# Minibinder design against ribonuclease VapC

The target is the bacterial ribonuclease VapC: MAASVADASVLAALLFDEPRRAEAEELLADADLFEPTLLPYELASVARKKIRLDPEQEEPVLRALELLAEVPFRWVVVDQHESVRLAVRTGLTTYDAAYLWTARSVGAQLVTFDARLQTAVGETEA

The starting design is a 64-residue minibinder: MIDLADLSPLQRVMLANREIWRDKYRRAASRGDDISIAIARETISPSADDDDLEALIERYRRRR

This is the structural model for those sequences.
Amino acid sequence: MAASVADASVLAALLFDEPRRAEAEELLADADLFEPTLLPYELASVARKKIRLDPEQEEPVLRALELLAEVPFRWVVVDQHESVRLAVRTGLTTYDAAYLWTARSVGAQLVTFDARLQTAVGETEA
Amino acid sequence: MIDLADLSPLQRVMLANREIWRDKYRRAASRGDDISIAIARETISPSADDDDLEALIERYRRRR
């Protein structure tokens, strides 16, 4: 199993049947998932937006969210001071910086569909 | 056929999630709701959903 941090862009694609779902499944098929504790709130925000955009999706979106309890996440408490410094240095939001910080703190690969976060993976040590 | 006993917990979640969305597609089709839009977004998914996940799991087994 490969230690990975997946951000909300990847997990939302997987859970909510976005066009890149198959890619997300492939990237995470053998993953040992470490995640910042903010992830459930970010996924709830995505879910709310999807349901507002398409009410027909409410049932499957909420059922997919219930599956989060079955996902074997290894939760990581992000160091607030260090993550703020990382966000400032990289120009990322504090939410995106939390994923990058988590990946570096456990030595995991960061898996993301967000181009700005992907670029930051290649650039920096905090 | 996939034997669930051979799957990791995360892989079992992925299969359960695919069944959630497959059930939505099936119900929408049986109701005759805006079938052309539903088919374009949900049942004609270019991923060939079930085959893709099975292929992914088989690839994982071969890596072992």

Every structure and every verdict on binding here comes from computation, not measurement.

1. What do N17Y, R27H and D49W do to the starting design? Predicted affinity decreases, and the change is dropped along with any reliable placement of the binder. Asn17 had hydrogen-bonded to the backbone of target Leu14, Arg27 had paired with target Glu59, and Asp49 had no lasting contact. Tyrosine may be too bulky for the Asn17 site, but the three changes cannot be separated.

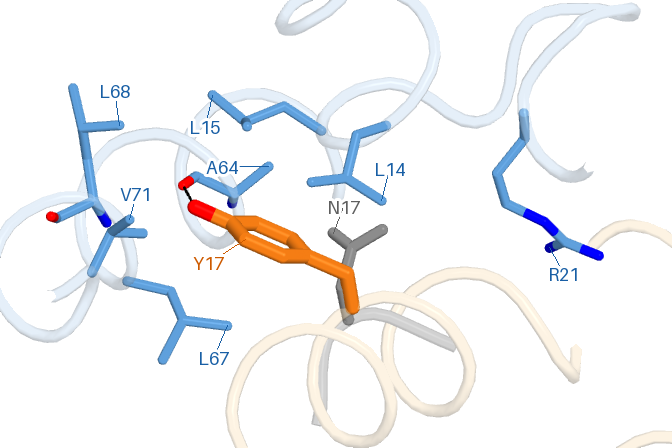
N17Y near target Leu14, Leu15 and Leu67, with the old side chain gray, the new one orange and target residues blue. These views use one predicted model apiece and draw its polar contacts as dashes; the discussion ignores those that don't recur across predictions.

2. How does E42D fare? Predicted affinity stays about the same, so the starting sequence remains the working design. In this pose, neither glutamate nor the shorter aspartate at this binder loop position engages the target.

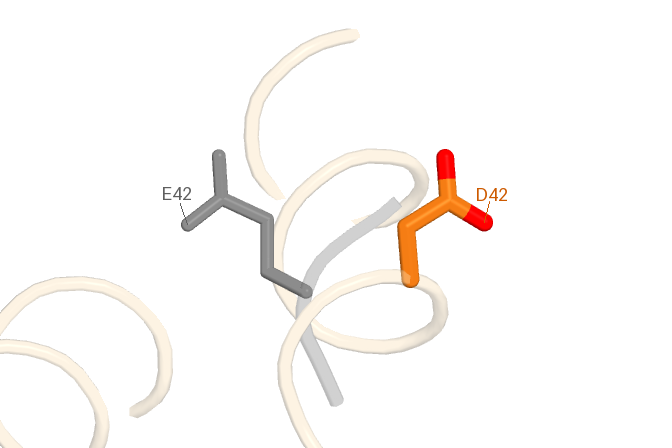
E42D, with the old binder laid onto the new pose and no target residue close enough to draw.

3. What follows from L10K, R41K and L56F? The calculation strongly disfavors them and finds no dependable pose, so they are discarded. Leu10 in helix 1 had rested against target Leu28 and Leu33, Leu56 lay along target Glu25 and Glu26, and Arg41 was unengaged. Putting lysine's charge among leucines is a plausible cost, though it is not tested alone.

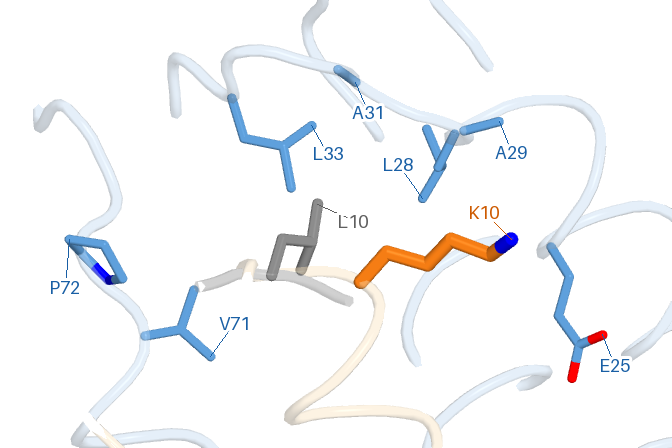
L10K near target Leu28, Leu33 and Val71.

4. What is the effect of A16R, K24F and E54D? Predicted affinity increases greatly, and this variant becomes the working design. In helix 1, Arg16 keeps alanine's contact with target Leu67 and adds a salt bridge to target Glu70. Phe24 covers target Glu56, Gln57 and Pro60, where lysine met only Pro60. In helix 3, Asp54 pairs with target Arg52, whereas glutamate had no partner. The pose also shifts, losing the hydrogen bond from Gln11 to target Ala29 and gaining one from Ser36 to target Asp54. Broader packing and matched charges probably both contribute.

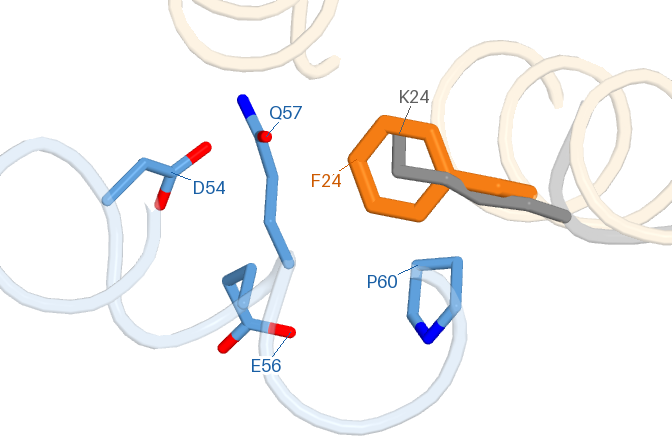
K24F beside target Glu56, Gln57 and Pro60.

5. How does the design respond to Y25N? The calculation is essentially indifferent, and Tyr25 stays. Tyrosine lies against target Asp17 and hydrogen-bonds to it, while asparagine only grazes it. Binder Ile44 gains contact with target Val46, so either that compensates or the tyrosine bond is worth little.

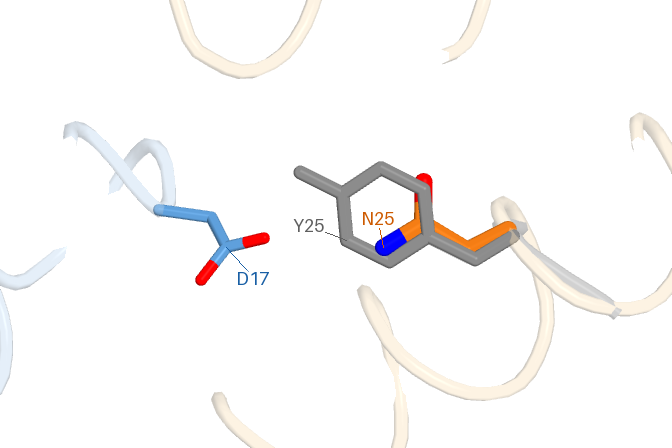
Y25N beside target Asp17.

6. What comes of S36D, E42L and L53G? They are expected to hurt badly and are not kept. Asp36 replaces serine's hydrogen bond to target Asp54 with a close approach of like charges. Gly53 gives up leucine's contacts with target Lys49 and Arg52, and glycine also tends to destabilize a helix. Position 42, engaged in the shifted pose, keeps its backbone bond to target Lys50 but loses contact with target Leu53. Any of these could contribute.

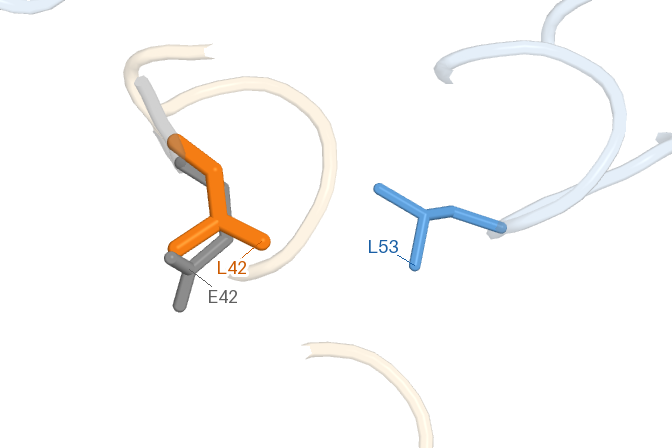
E42L beside target Leu53.

7. Where do R16A, F24V and R64K lead? Predicted affinity falls, leaving the working design as it is. Ala16 cannot bridge to target Glu70, Val24 reaches only target Pro60, and Lys64 loses arginine's faint contact with target Asp54. The salt bridges from binder Arg27 and Arg31 disappear too. This fits the idea that the long side chains at 16 and 24 are useful, without showing which matters more.

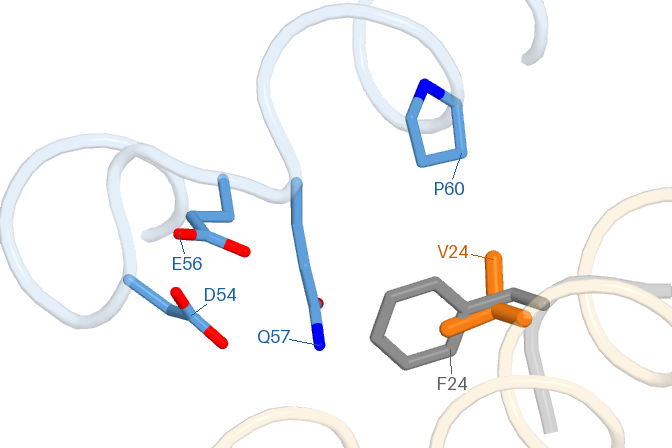
F24V near target Glu56, Gln57 and Pro60.

8. What does L15F do? The calculation favors it, and Phe15 joins the working design. Neither side chain at this helix 1 position makes a lasting target contact, so direct contacts do not explain the gain. Elsewhere, Arg41 settles against target Asp17 and Ile44 against target Val46, which may reflect an adjustment within the binder.

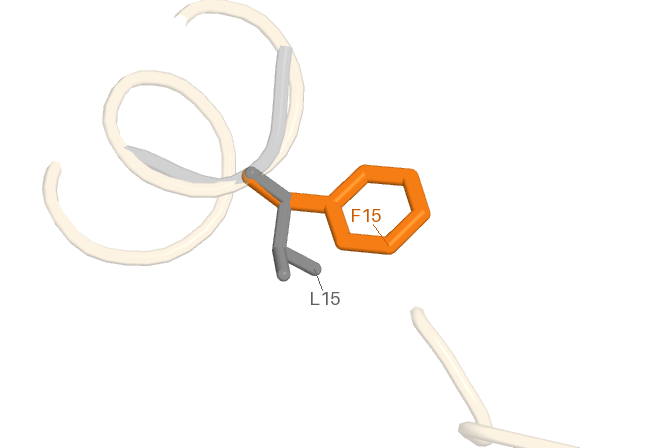
L15F, with no target residue close enough to draw.

9. How do R27A, A48E and D54E fare together? Predicted affinity drops sharply, and the variant is set aside. Ala27 loses the salt bridge to target Glu59, Glu48 loses the loop's backbone bond at that position to target Lys49, and Glu54 no longer pairs with target Arg52. Binder Arg41 also gives up its backbone bond and packing with target Asp17. The losses span several parts of the interface.

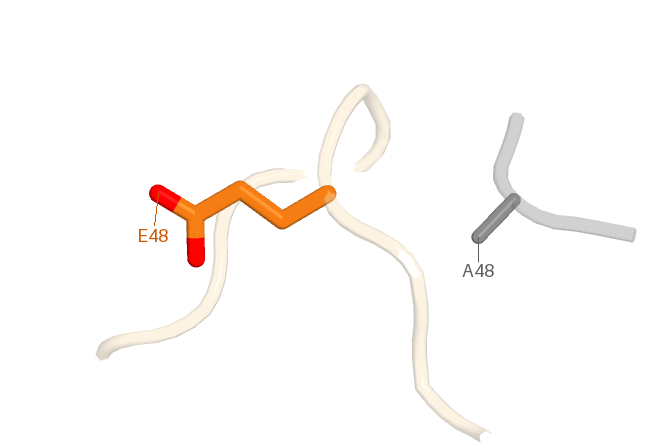
A48E, with the old binder laid onto the new pose and no target residue close enough to draw.

10. And R27A by itself? Predicted affinity hardly moves, and the working design keeps Arg27. The salt bridge to target Glu59 is gone but seems dispensable, as charge pairs exposed to water often are. The previous drop therefore probably involves A48E, D54E or the combination.

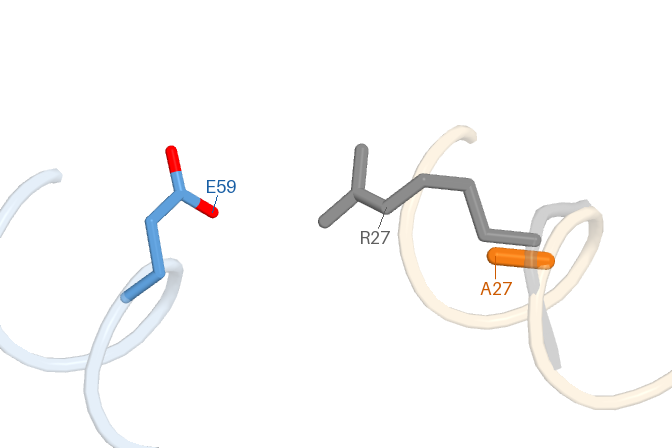
R27A beside target Glu59.

11. What happens with T43H, D54E and R64Y? They are disfavored by the calculation and left behind. In the binder's loop, His43 keeps threonine's contact with target Glu18 and adds a hydrogen bond. Glu54 retains the bridge to target Arg52 this time, while Tyr64 loses a marginal contact with target Asp54. Packing fades between Arg41 and target Asp17, and between Ile44 and target Val46, which may outweigh the new bond.

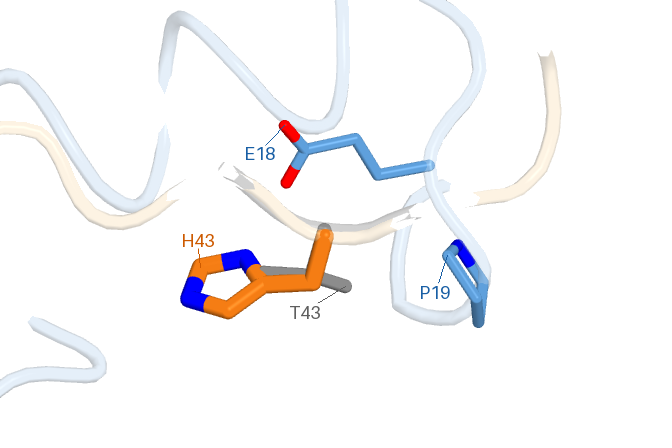
T43H near target Glu18 and Pro19.

12. What results from R18G, R41K and D50N? A large decrease in affinity is predicted, with no trustworthy pose, and the working design stands. All three original residues formed salt bridges: Arg18 with target Glu25, Arg41 with target Asp17, and Asp50 with target Arg48 and Arg52. Glycine and asparagine remove charges, and lysine has fewer ways to hydrogen-bond than arginine. Weaker charge pairing is a likely cause.

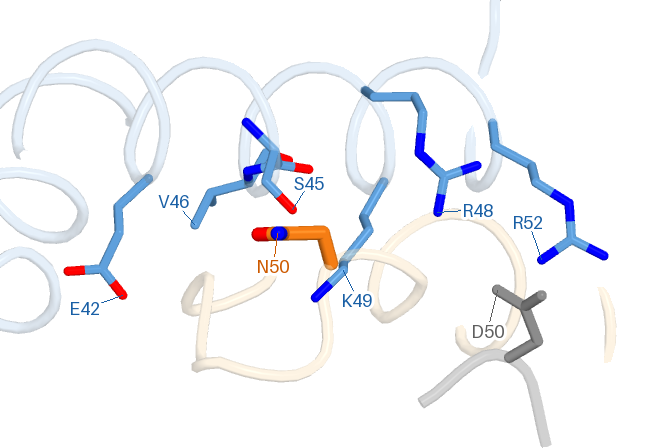
D50N near target Arg48 and Arg52, with the variant laid onto the earlier design's pose.

13. What do L10I, S36G and A48F bring? They are expected to help, and all three enter the working design. Ile10 keeps contact with target Val71 but leaves Leu28 and Leu33. Gly36 only brushes target Asp54, where serine made a hydrogen bond, and Phe48 keeps alanine's backbone bond to target Lys49. Binder Leu53 newly meets target Leu53, but with other contacts lost, the source of the gain is unclear.

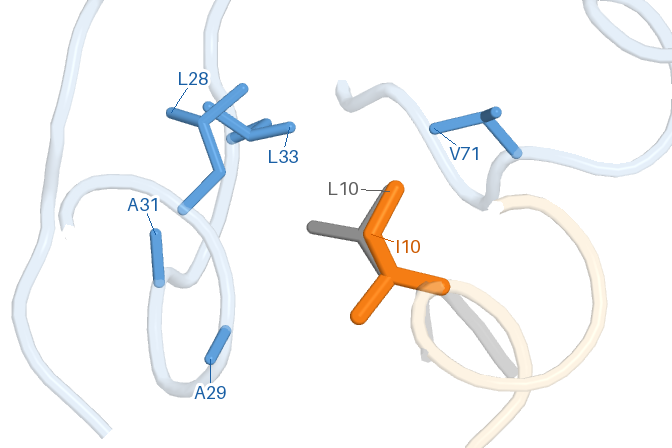
L10I near target Leu28, Leu33 and Val71.

14. What is the effect of T43D? Predicted affinity decreases, so Thr43 is retained. Threonine rests against target Glu18, whereas aspartate brings a negative charge close to that acidic side chain. Because this is the only change, repulsion is a reasonable explanation.

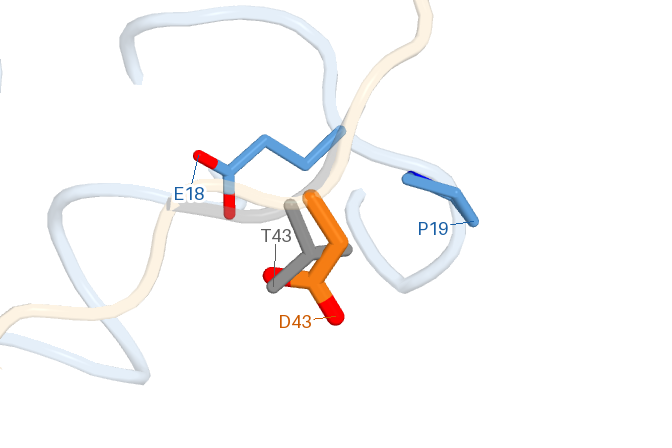
T43D beside target Glu18 and Pro19.

15. How does F48L compare? The prediction is about level, and Phe48 remains. Leucine makes the same backbone hydrogen bond to target Lys49, suggesting that this loop position has no particular need for an aromatic ring.

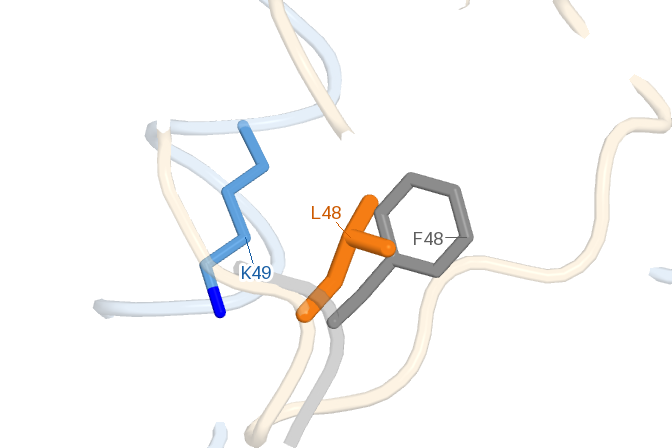
F48L beside target Lys49.

16. What do W21M, A40D and E42Y do? The calculation heavily disfavors this variant and cannot place it with confidence, so it goes no further. Trp21 had hydrogen-bonded to the backbone of target Leu15 while contacting Phe16, Asp17, Pro60 and Val61. Methionine has neither its broad ring nor its hydrogen-bond donor. Asp40 adds charge where alanine sat close to target Phe16 and Asp17, and Tyr42 adds bulk by target Leu53. Losing tryptophan is a strong suspect, but is not isolated.

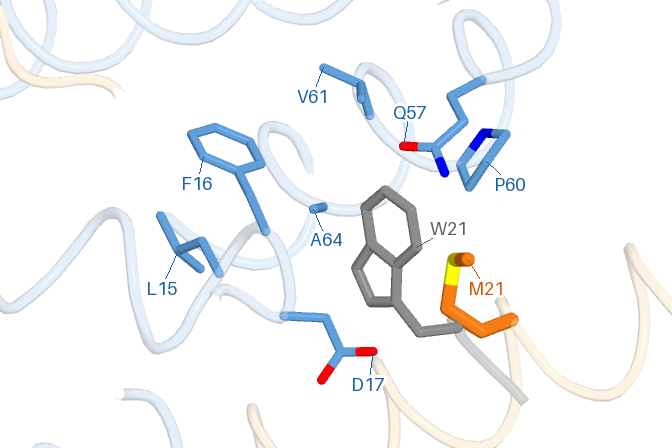
W21M near target Leu15, Phe16, Asp17, Pro60 and Val61.

17. How do R31A, E42M and P46T turn out? Predicted affinity falls steeply, and none is adopted. Ala31 loses the salt bridge to target Glu56, from which binder Phe24 also separates. Met42 keeps the backbone bond to target Lys50 but not the contact with target Leu53. Thr46 still bonds to target Lys49, yet trades proline's fit against target Ala8, Ser9 and Val46 for contact with target Glu42. Proline's rigidity may also have helped shape the loop.

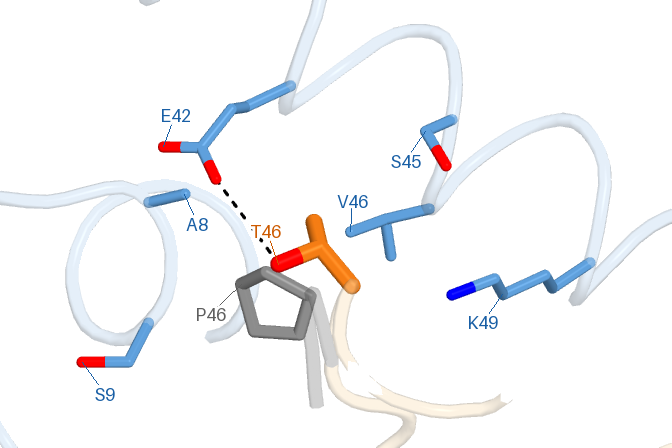
P46T near target Ala8, Ser9, Glu42, Val46 and Lys49.

18. What follows from Y25Q, I39F and P46D? They are expected to hurt greatly, no convincing pose emerges, and the working design is unchanged. Tyr25 had bonded to target Asp17, Ile39 in helix 2 lay against target Leu53 and Asp54, and Pro46 sat by target Ala8 and Val46. Since asparagine was tolerated at 25, the likelier costs are extra bulk at 39 or a negative charge at 46, near target Glu42.

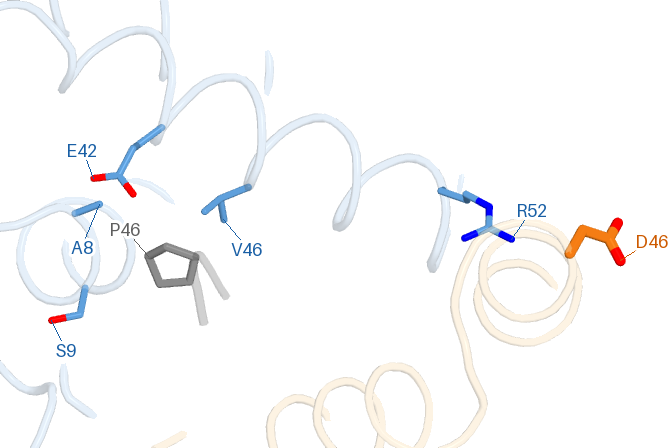
P46D near target Ala8, Ser9, Glu42 and Val46, with the variant laid onto the earlier design's pose.

The best design overall is variant 13, which carries L10I, L15F, A16R, K24F, S36G, A48F and E54D. Its interface is modelled with confidence, and its predicted affinity is far above that of the start.

Its sequence is: MIDLADLSPIQRVMFRNREIWRDFYRRAASRGDDIGIAIARETISPSFDDDDLDALIERYRRRR

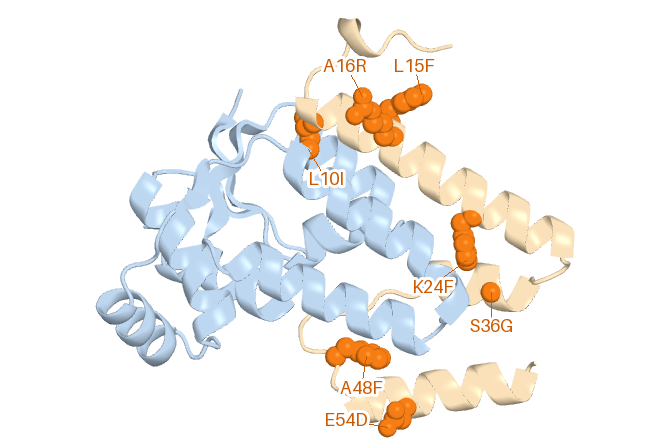
The final complex, with the target pale blue, the binder pale orange and side chains that differ from the start as orange spheres.

What does this target want from a binder? The predictions favor a helix 1 that lays nonpolar side chains along the target: Ile10 and Val13 by target Val71, Met14 by target Leu14 and Leu28, and Ile20 and the aromatic Trp21 and Phe24 around target Pro60. Asn17 and Trp21 add hydrogen bonds to the target's backbone. Phe15 is favored even without a direct contact. The binder's loop contributes backbone bonds from positions 42, 44, 46 and 48, with Pro46 fitted against target Ala8 and Val46, and Leu53 supplies packing from helix 3.

The favored designs also match charges. Arginines at binder positions 16, 18, 31 and 41 face target Glu70, Glu25, Glu56 and Asp17, while aspartates at 50 and 54 face the basic patch of target Arg48 and Arg52. Most of these assignments rest on modelled contacts or grouped changes. Single changes show that the calculation tolerates Y25N, R27A and F48L.

The clearest thing to avoid is a negative charge at binder position 43, beside target Glu18. With less certainty, the predictions also argue against acidic residues at 36, 40, 46 and 48, lysine at 10, smaller side chains at 21, 24 and 53, and replacing Pro46.